Side-chain changes in a minibinder against an ASCH domain-containing protein

The surface covered by the binder lay on an ASCH domain-containing protein from Chloroflexota. It combined the target's N-terminal strand and the following loop with nearby helical segments and proline- and glycine-rich loops toward the C-terminus. The 92-residue minibinder met it with an extended loop and its second and third helices. All structures and outcomes here came from computational prediction, and real binding may differ.

Target sequence: MRVKTLWVRDEPLQWILAGRKTIEVRVAYPNLTRLNAGDRLLLNGRYRFVIRRIARYRDFEELLAHEDPAAIAPDWTPVQLLEALRALYPPEKEALGVIALEIAPEETYGAAGTSGFLGEAPEGLPGAPDPYGAGASHSHGSHAGPDVAGG

Starting binder sequence: QTLKEVLAEDQEDYAVEVNEDDTEEDKKQNELEAEAYRQYRRYYRRALFFWRQYRHYRRNGYSRRAIRAALALYWIYYYLMEAAIKAAFQFQ

Computed backbone of the complex, before any changes:
Amino acid sequence: MRVKTLWVRDEPLQWILAGRKTIEVRVAYPNLTRLNAGDRLLLNGRYRFVIRRIARYRDFEELLAHEDPAAIAPDWTPVQLLEALRALYPPEKEALGVIALEIAPEETYGAAGTSGFLGEAPEGLPGAPDPYGAGASHSHGSHAGPDVAGG
Amino acid sequence: QTLKEVLAEDQEDYAVEVNEDDTEEDKKQNELEAEAYRQYRRYYRRALFFWRQYRHYRRNGYSRRAIRAALALYWIYYYLMEAAIKAAFQFQ
Repeated sequence: MRVKTLWVRDEPLQWILAGRKTIEVRVAYPNLTRLNAGDRLLLNGRYRFVIRRIARYRDFEELLAHEDPAAIAPDWTPVQLLEALRALYPPEKEALGVIALEIAPEETYGAAGTSGFLGEAPEGLPGAPDPYGAGASHSHGSHAGPDVAGG
Repeated sequence: QTLKEVLAEDQEDYAVEVNEDDTEEDKKQNELEAEAYRQYRRYYRRALFFWRQYRHYRRNGYSRRAIRAALALYWIYYYLMEAAIKAAFQFQ
């Protein structure tokens, strides 16, 4: 069993801890392609998750045709999600292939009679800059202040 | 919250996993990812501080020069934050 520390921005982390985001998407870097179902993630050095399933795709378009976009970014449309992913990763990185990791809290996965992480929220800062802002529209207007590009 | 307090928070500790079968390449990559995330967090906290300062100055009628300076510093750290997170996700 492997443990991989995975670094996640505050808003996607909040979705994960709330159980709204169950699928994490990454480019197929070697240290990720060695992971298997049953391996653990340590999100931001603090939160332990289990990988339930791994799927590899040719590119983000194929991934979004086979995975539920709402399980990846619950407040976003599929087009917004595709644009955000391609703003984050240049075409030469997308060309390595992409990975969908389906994850669940480790305590929920194995703990009998014990609540998982569902009651603990991260200390994210409201009004922070949009973590996906490089090329995505500002579709999540609840963070409008930090996007002062129009100023 | 003061700028000194924000800078003190930049010293946060994050656990990084160690696997017995990690190669030297794995260890180097893990260290690069952790450092990139720490840098992203440092710039994020600074950008947020100057955003709050900008809003405070606007609400309380500070000079246009002070307002512009706070906004400029927000944009500087916002840009640095974006560069840091892109570097973290674009492992070379």

Each round applied one or more swaps to the parent sequence, meaning the best binder up to that point, and was compared with it. Swaps always refer to binder residues.

(1) The swap p.Phe89Leu altered a helix 3 residue that lay against the target's Arg26, Leu88 and Tyr89 and made a backbone hydrogen bond to its Tyr29. Predicted binding was essentially unchanged, and the parent sequence stayed. Leucine touched the target's Arg9 and Leu88 and bonded through its backbone to Tyr89, while binder Gln90 picked up a backbone bond to Tyr29. These contacts may have offset the loss of the ring.

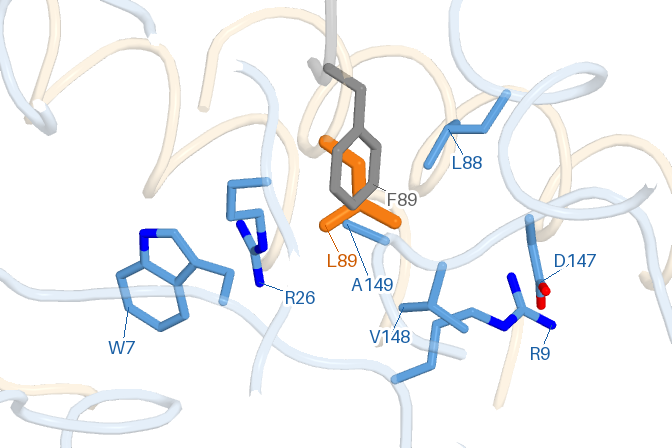
The p.Phe89Leu swap near target Arg9, Arg26 and Leu88, with the old side chain gray, the new one orange and target residues blue. In every panel, a dashed line is a polar contact in that particular model; the text counts only contacts that most of the models share.

(2) This round combined p.Glu17Ala, p.Tyr37Phe and p.Phe89Leu. The binder's loop residue Glu17 touched target Val3 and made a backbone hydrogen bond to Thr5; Tyr37, in helix 2, lay against target Trp7 and Asn44, hydrogen-bonding to the latter; Phe89 sat as before. The combination was predicted to leave binding about level and was not kept. Ala17 preserved its predecessor's contacts, as suits a largely main-chain interaction. Phe37 lost only the hydrogen bond, and Leu89 rested on target Leu88 and Tyr89.

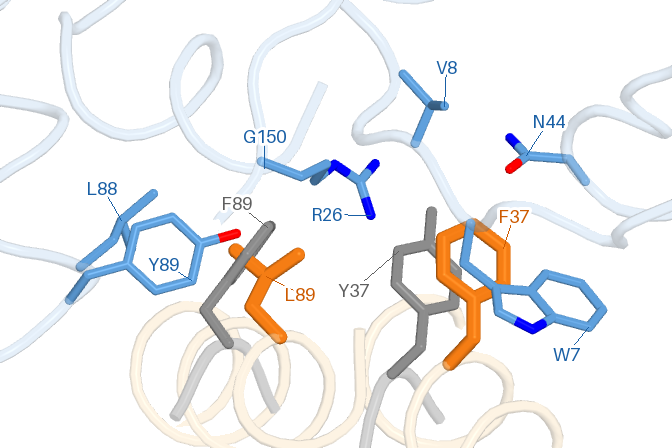
The p.Phe89Leu and p.Tyr37Phe swaps with target Trp7, Asn44, Leu88 and Tyr89.

(3) Taken alone, p.Tyr37Phe removed the hydroxyl from the ring beside target Trp7 and Asn44. No appreciable change in binding was predicted, so the parent sequence stood. Phenylalanine kept both neighbours and added target Val8, suggesting that the hydrogen bond to Asn44 was dispensable.

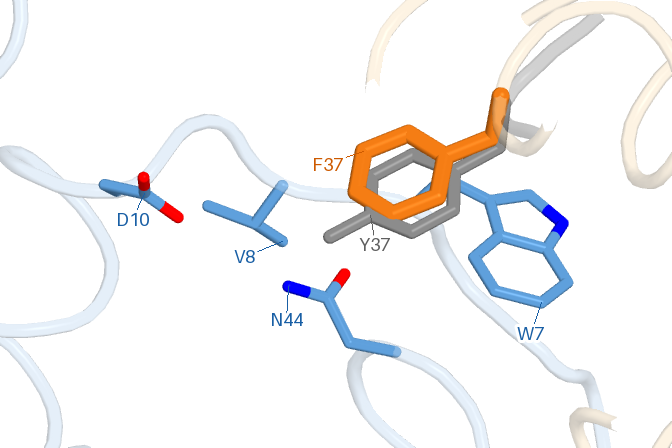
The p.Tyr37Phe swap with target Trp7, Val8 and Asn44.

(4) The swaps p.Ala15Tyr, p.Glu17Asn and p.Ala34Ser changed loop residues touching target Gly45 and Val3, respectively, and a helix 2 residue against target Trp7. Together they were predicted to impair binding and were discarded. Asn17 retained the contacts with target Val3 and Thr5 and added Leu42, but Tyr15 only grazed the surface and Ser34 scarcely reached Trp7. Looser packing at either site could explain the result, though neither was isolated.

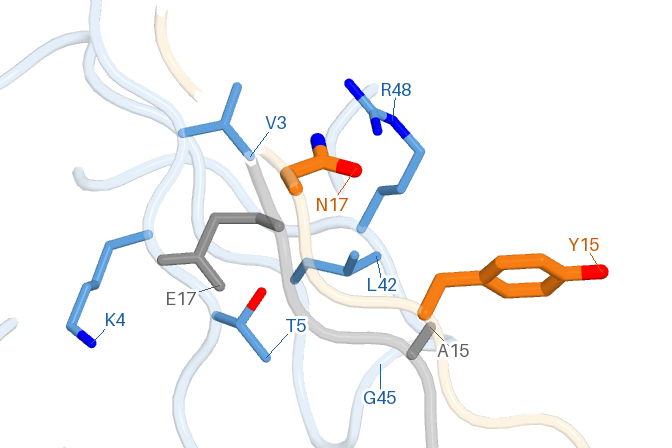
The p.Glu17Asn and p.Ala15Tyr swaps with target Val3, Thr5, Leu42 and Gly45.

(5) In helix 2, p.Arg41Tyr replaced an arginine that formed a salt bridge with target Asp10. The model predicted impaired binding, and the swap was dropped. Tyrosine made only glancing contact with the target's Val8, Asp10 and Asn44. A neutral ring was probably a poor substitute for a flexible, positive side chain facing a carboxylate.

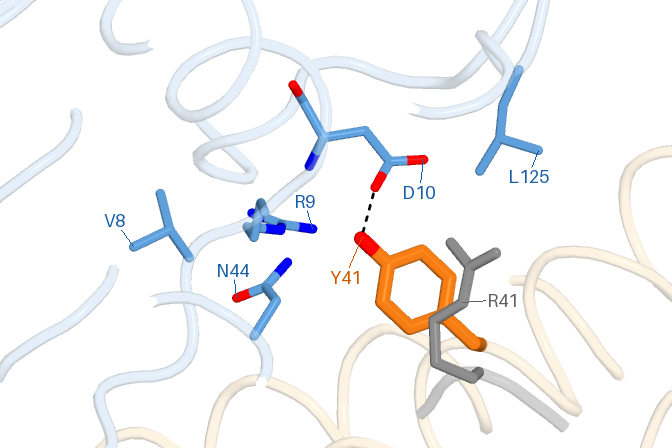
The p.Arg41Tyr swap with target Val8, Asp10 and Asn44.

(6) Here p.Ala15Glu, p.Glu17Ala and p.Ala34Lys changed the residues touching target Gly45, Val3 and Trp7, respectively. This set was predicted to improve binding and became the parent sequence. Glu15 reached target Leu42 as well as Gly45, Ala17 kept the Val3 contact and backbone bond to Thr5, and Lys34 lay against Trp7. Binder Gln90 and Gln92 also gained backbone bonds to target Tyr29 and Tyr89, respectively. The longer side chains at 15 and 34 may have offered more packing surface, but no single swap could be credited.

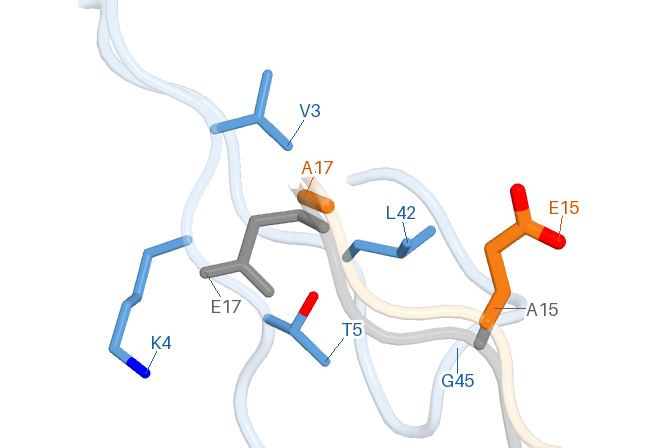
The p.Glu17Ala and p.Ala15Glu swaps with target Val3, Thr5, Leu42 and Gly45.

(7) On the new parent sequence, p.Tyr37Phe again changed the tyrosine that touched target Trp7 and hydrogen-bonded to Asn44. An improvement in binding was predicted, and the swap was carried forward. Phe37 stayed against both residues without the hydrogen bond, and binder Leu71 gained contact with target Pro129. Because the same swap had been neutral in round 3, its benefit apparently depended on the swaps of round 6, although the contacts did not show how.

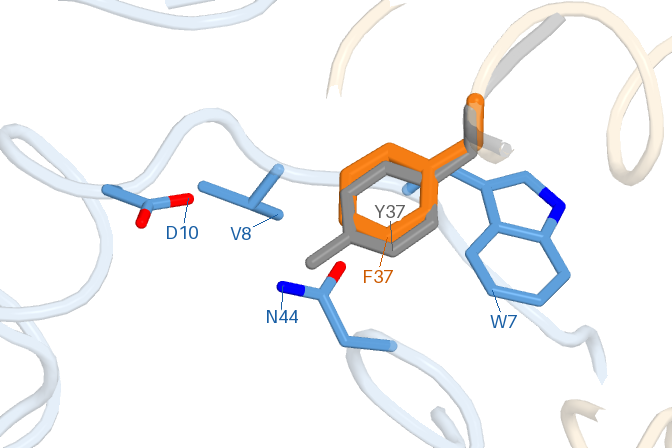
The p.Tyr37Phe swap with target Trp7, Val8, Asp10 and Asn44.

(8) The loop swap p.Tyr14Leu replaced another aromatic residue resting on target Trp7. Binding was predicted to suffer, and tyrosine was retained. Leucine still touched Trp7, and binder Phe37 and Gln92 gained contacts, but binder Tyr40 lost its hydrogen bonds to target Asp10 and Arg41 lost its salt bridge there. The ring may have helped seat the binder so that these polar groups could meet.

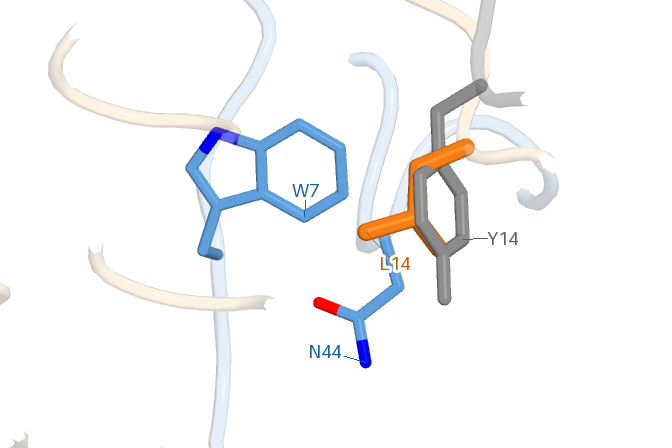
The p.Tyr14Leu swap with target Trp7 and Asn44.

(9) With p.Ile85Val, a helix 3 residue touching target Arg9 was shortened by one carbon. The swap was predicted to improve binding and entered the parent sequence. Valine kept Arg9 and added target Pro146, while binder Trp51, Tyr54 and Leu71 lost contact with target Pro129. The smaller side chain perhaps accommodated the target's C-terminal loop better, though the mixed gains and losses left this uncertain.

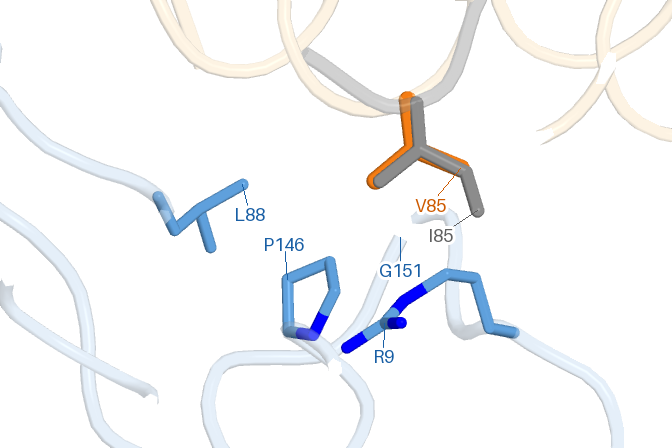
The p.Ile85Val swap with target Arg9, Leu88 and Pro146.

(10) This round joined p.Asp22Glu in the loop with p.Asn30Thr and p.Arg55Ser in helix 2. Asp22 formed a salt bridge with target Arg2, Asn30 brushed target Lys4, and Arg55 paired with target Glu123. Impaired binding was predicted, so none was kept. No replacement held a persistent contact with the target, not even the still-negative Glu22. The lost salt bridges were the likely cause, but their separate costs were unresolved.

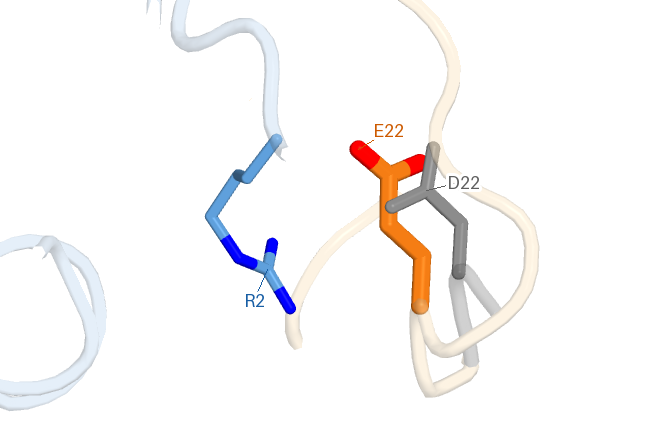
The p.Asp22Glu swap with target Arg2.

(11) Near the binder's C-terminus, p.Glu82Gln, p.Phe89Leu and p.Gln92Phe were combined. Glu82 had no lasting target contact; Phe89 now lay among the target's Arg26, Leu88, Tyr89 and Ala149 to Gly151, with its backbone bonded to Tyr29; Gln92 made a backbone bond to target Tyr89. The variant was predicted to impair binding and was set aside. The binder shifted position, with Gln82 still unengaged, Leu89 touching only target Leu88 and Pro90, and Phe92 reaching target Trp7 and Arg26. Leucine had been tolerated earlier, so either the enlarged pocket now favored a ring or the accompanying swaps were responsible.

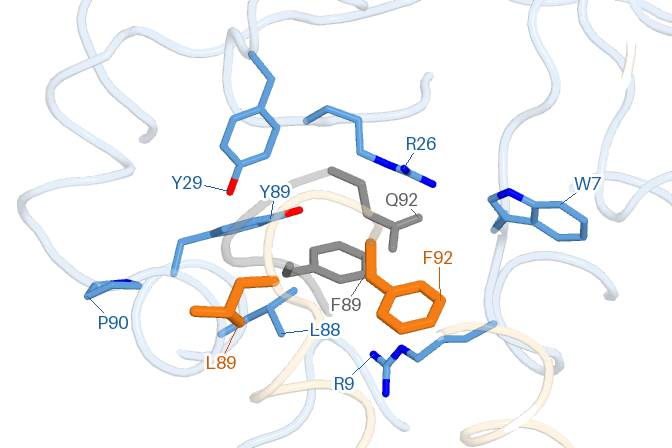
The p.Phe89Leu and p.Gln92Phe swaps with target Trp7, Arg26, Leu88, Tyr89 and Pro90.

(12) The swap p.Glu33Asp shortened a helix 2 residue that made a salt bridge with target Lys4 and a hydrogen bond to target Asn31. It was predicted to impair binding, and the parent sequence held. Aspartate lost both interactions and only skimmed target Trp7, while the binder moved on the surface. The charge was the same, so insufficient reach was the probable cause.

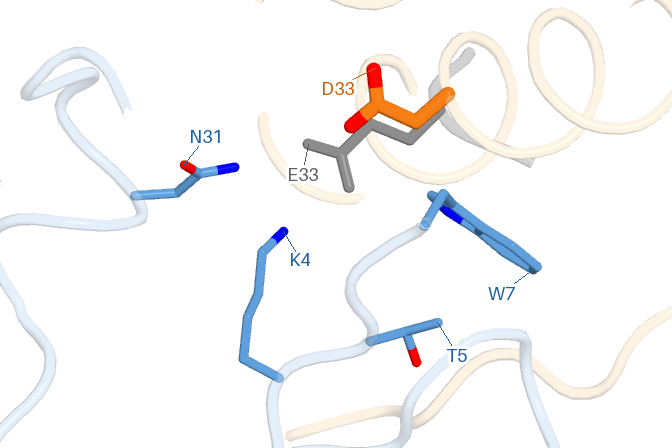
The p.Glu33Asp swap with target Lys4, Trp7 and Asn31.

(13) In helix 3, p.Tyr78Glu replaced a ring that by this stage rested against target His138. Predicted binding was impaired, and the swap was not adopted. Glutamate lost the histidine and made only a faint contact with target Gly127. A flexible carboxylate presumably could not reproduce the broad packing face of tyrosine.

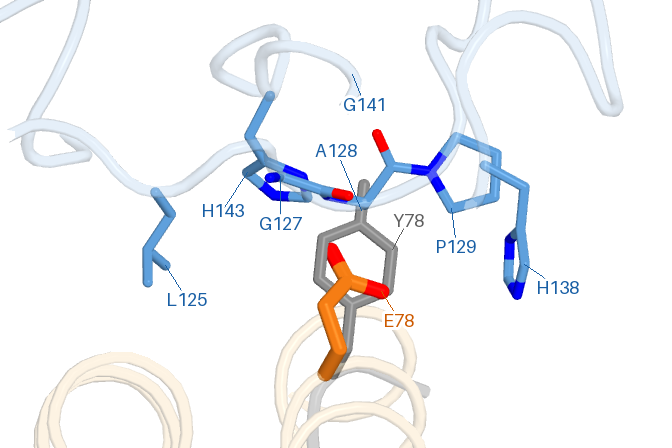
The p.Tyr78Glu swap with target Gly127, Pro129 and His138.

(14) Next, p.Glu33Asn substituted a short, neutral amide for the glutamate that engaged target Lys4 and Asn31. This was predicted to impair binding severely and was rejected. Asn33 lay against target Trp7 instead, and binder Gln90 and Gln92 lost their backbone bonds to target Tyr29 and Tyr89. The greater penalty than with aspartate suggested that both length and negative charge mattered here.

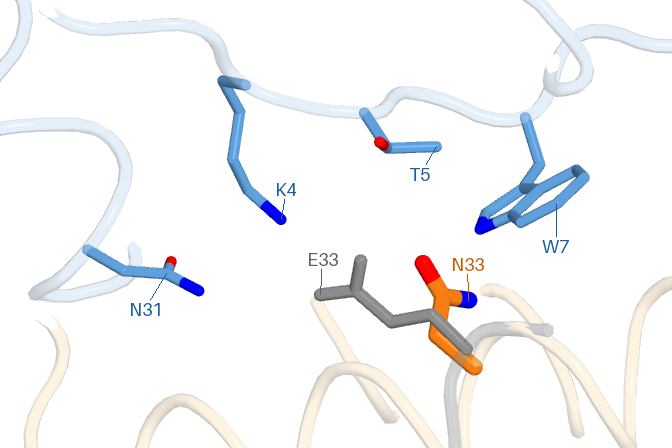
The p.Glu33Asn swap with target Lys4, Trp7 and Asn31.

(15) The loop swap p.Asp21Trp replaced an aspartate salt-bridged to target Arg2. A large impairment of binding was predicted, and aspartate stayed. Tryptophan found no stable partner, and binder Asn19 and Asp22 also lost their contacts with Arg2. The bulky, uncharged ring appeared to disrupt the whole polar cluster around that arginine.

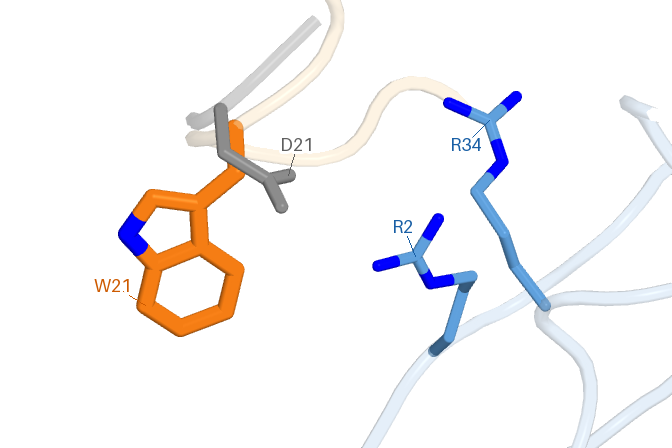
The p.Asp21Trp swap with target Arg2 and Arg34.

(16) At the binder's C-terminus, p.Gln92Val changed the residue whose backbone bonded to target Tyr89. The prediction was for impaired binding, leaving the parent sequence in place. Valine sat loosely near the target's Arg26, Tyr29 and Tyr89, and binder Gln90 lost its hydrogen bonds to target Tyr29 and Leu88. A beta-branched side chain may have disfavored the backbone shape those bonds required.

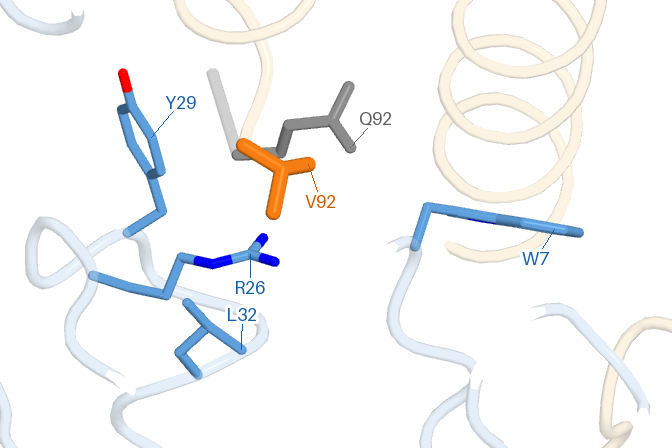
The p.Gln92Val swap with target Trp7, Arg26 and Tyr29.

The best design overall emerged from round 9 and carried p.Ala15Glu, p.Glu17Ala, p.Ala34Lys, p.Tyr37Phe and p.Ile85Val. It was predicted to bind far better than the starting design, and its interface was modelled with confidence.

Final binder sequence: QTLKEVLAEDQEDYEVAVNEDDTEEDKKQNELEKEAFRQYRRYYRRALFFWRQYRHYRRNGYSRRAIRAALALYWIYYYLMEAAVKAAFQFQ

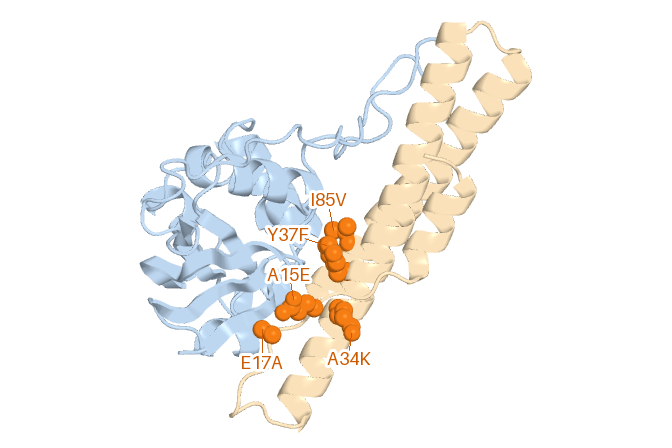
The whole final complex, with the target pale blue, the binder pale orange and side chains that differ from the start as orange spheres.

The predictions favored a binder that answered this target's charges with well-placed partners. Binder Glu33 needed its length and negative charge for target Lys4 and Asn31, and Asp21, alongside Asp22, held target Arg2; swaps at 33 and 21 brought the largest predicted losses. Positive Arg41 suited target Asp10, and Arg55 plausibly did the same for target Glu123.

Around target Trp7, the predictions favored aromatic rings at binder positions 14 and 37, with no hydroxyl needed at 37. Binder Glu15, Ala17 and Lys34 were supported only as a set, with position 17 appearing to work mainly through its backbone. In helix 3, the preferred binder residues were tyrosine at 78 against target His138, a compact valine at 85 beside target Arg9 and Pro146, and, less certainly, phenylalanine at 89. Glutamine was favored at the terminal position 92. The changes to avoid, on these predictions, were shortening or neutralizing salt-bridge partners, exchanging them for bulky rings, giving up the rings at 14 or 78, and unsettling the hydrogen bonds at the binder's C-terminus.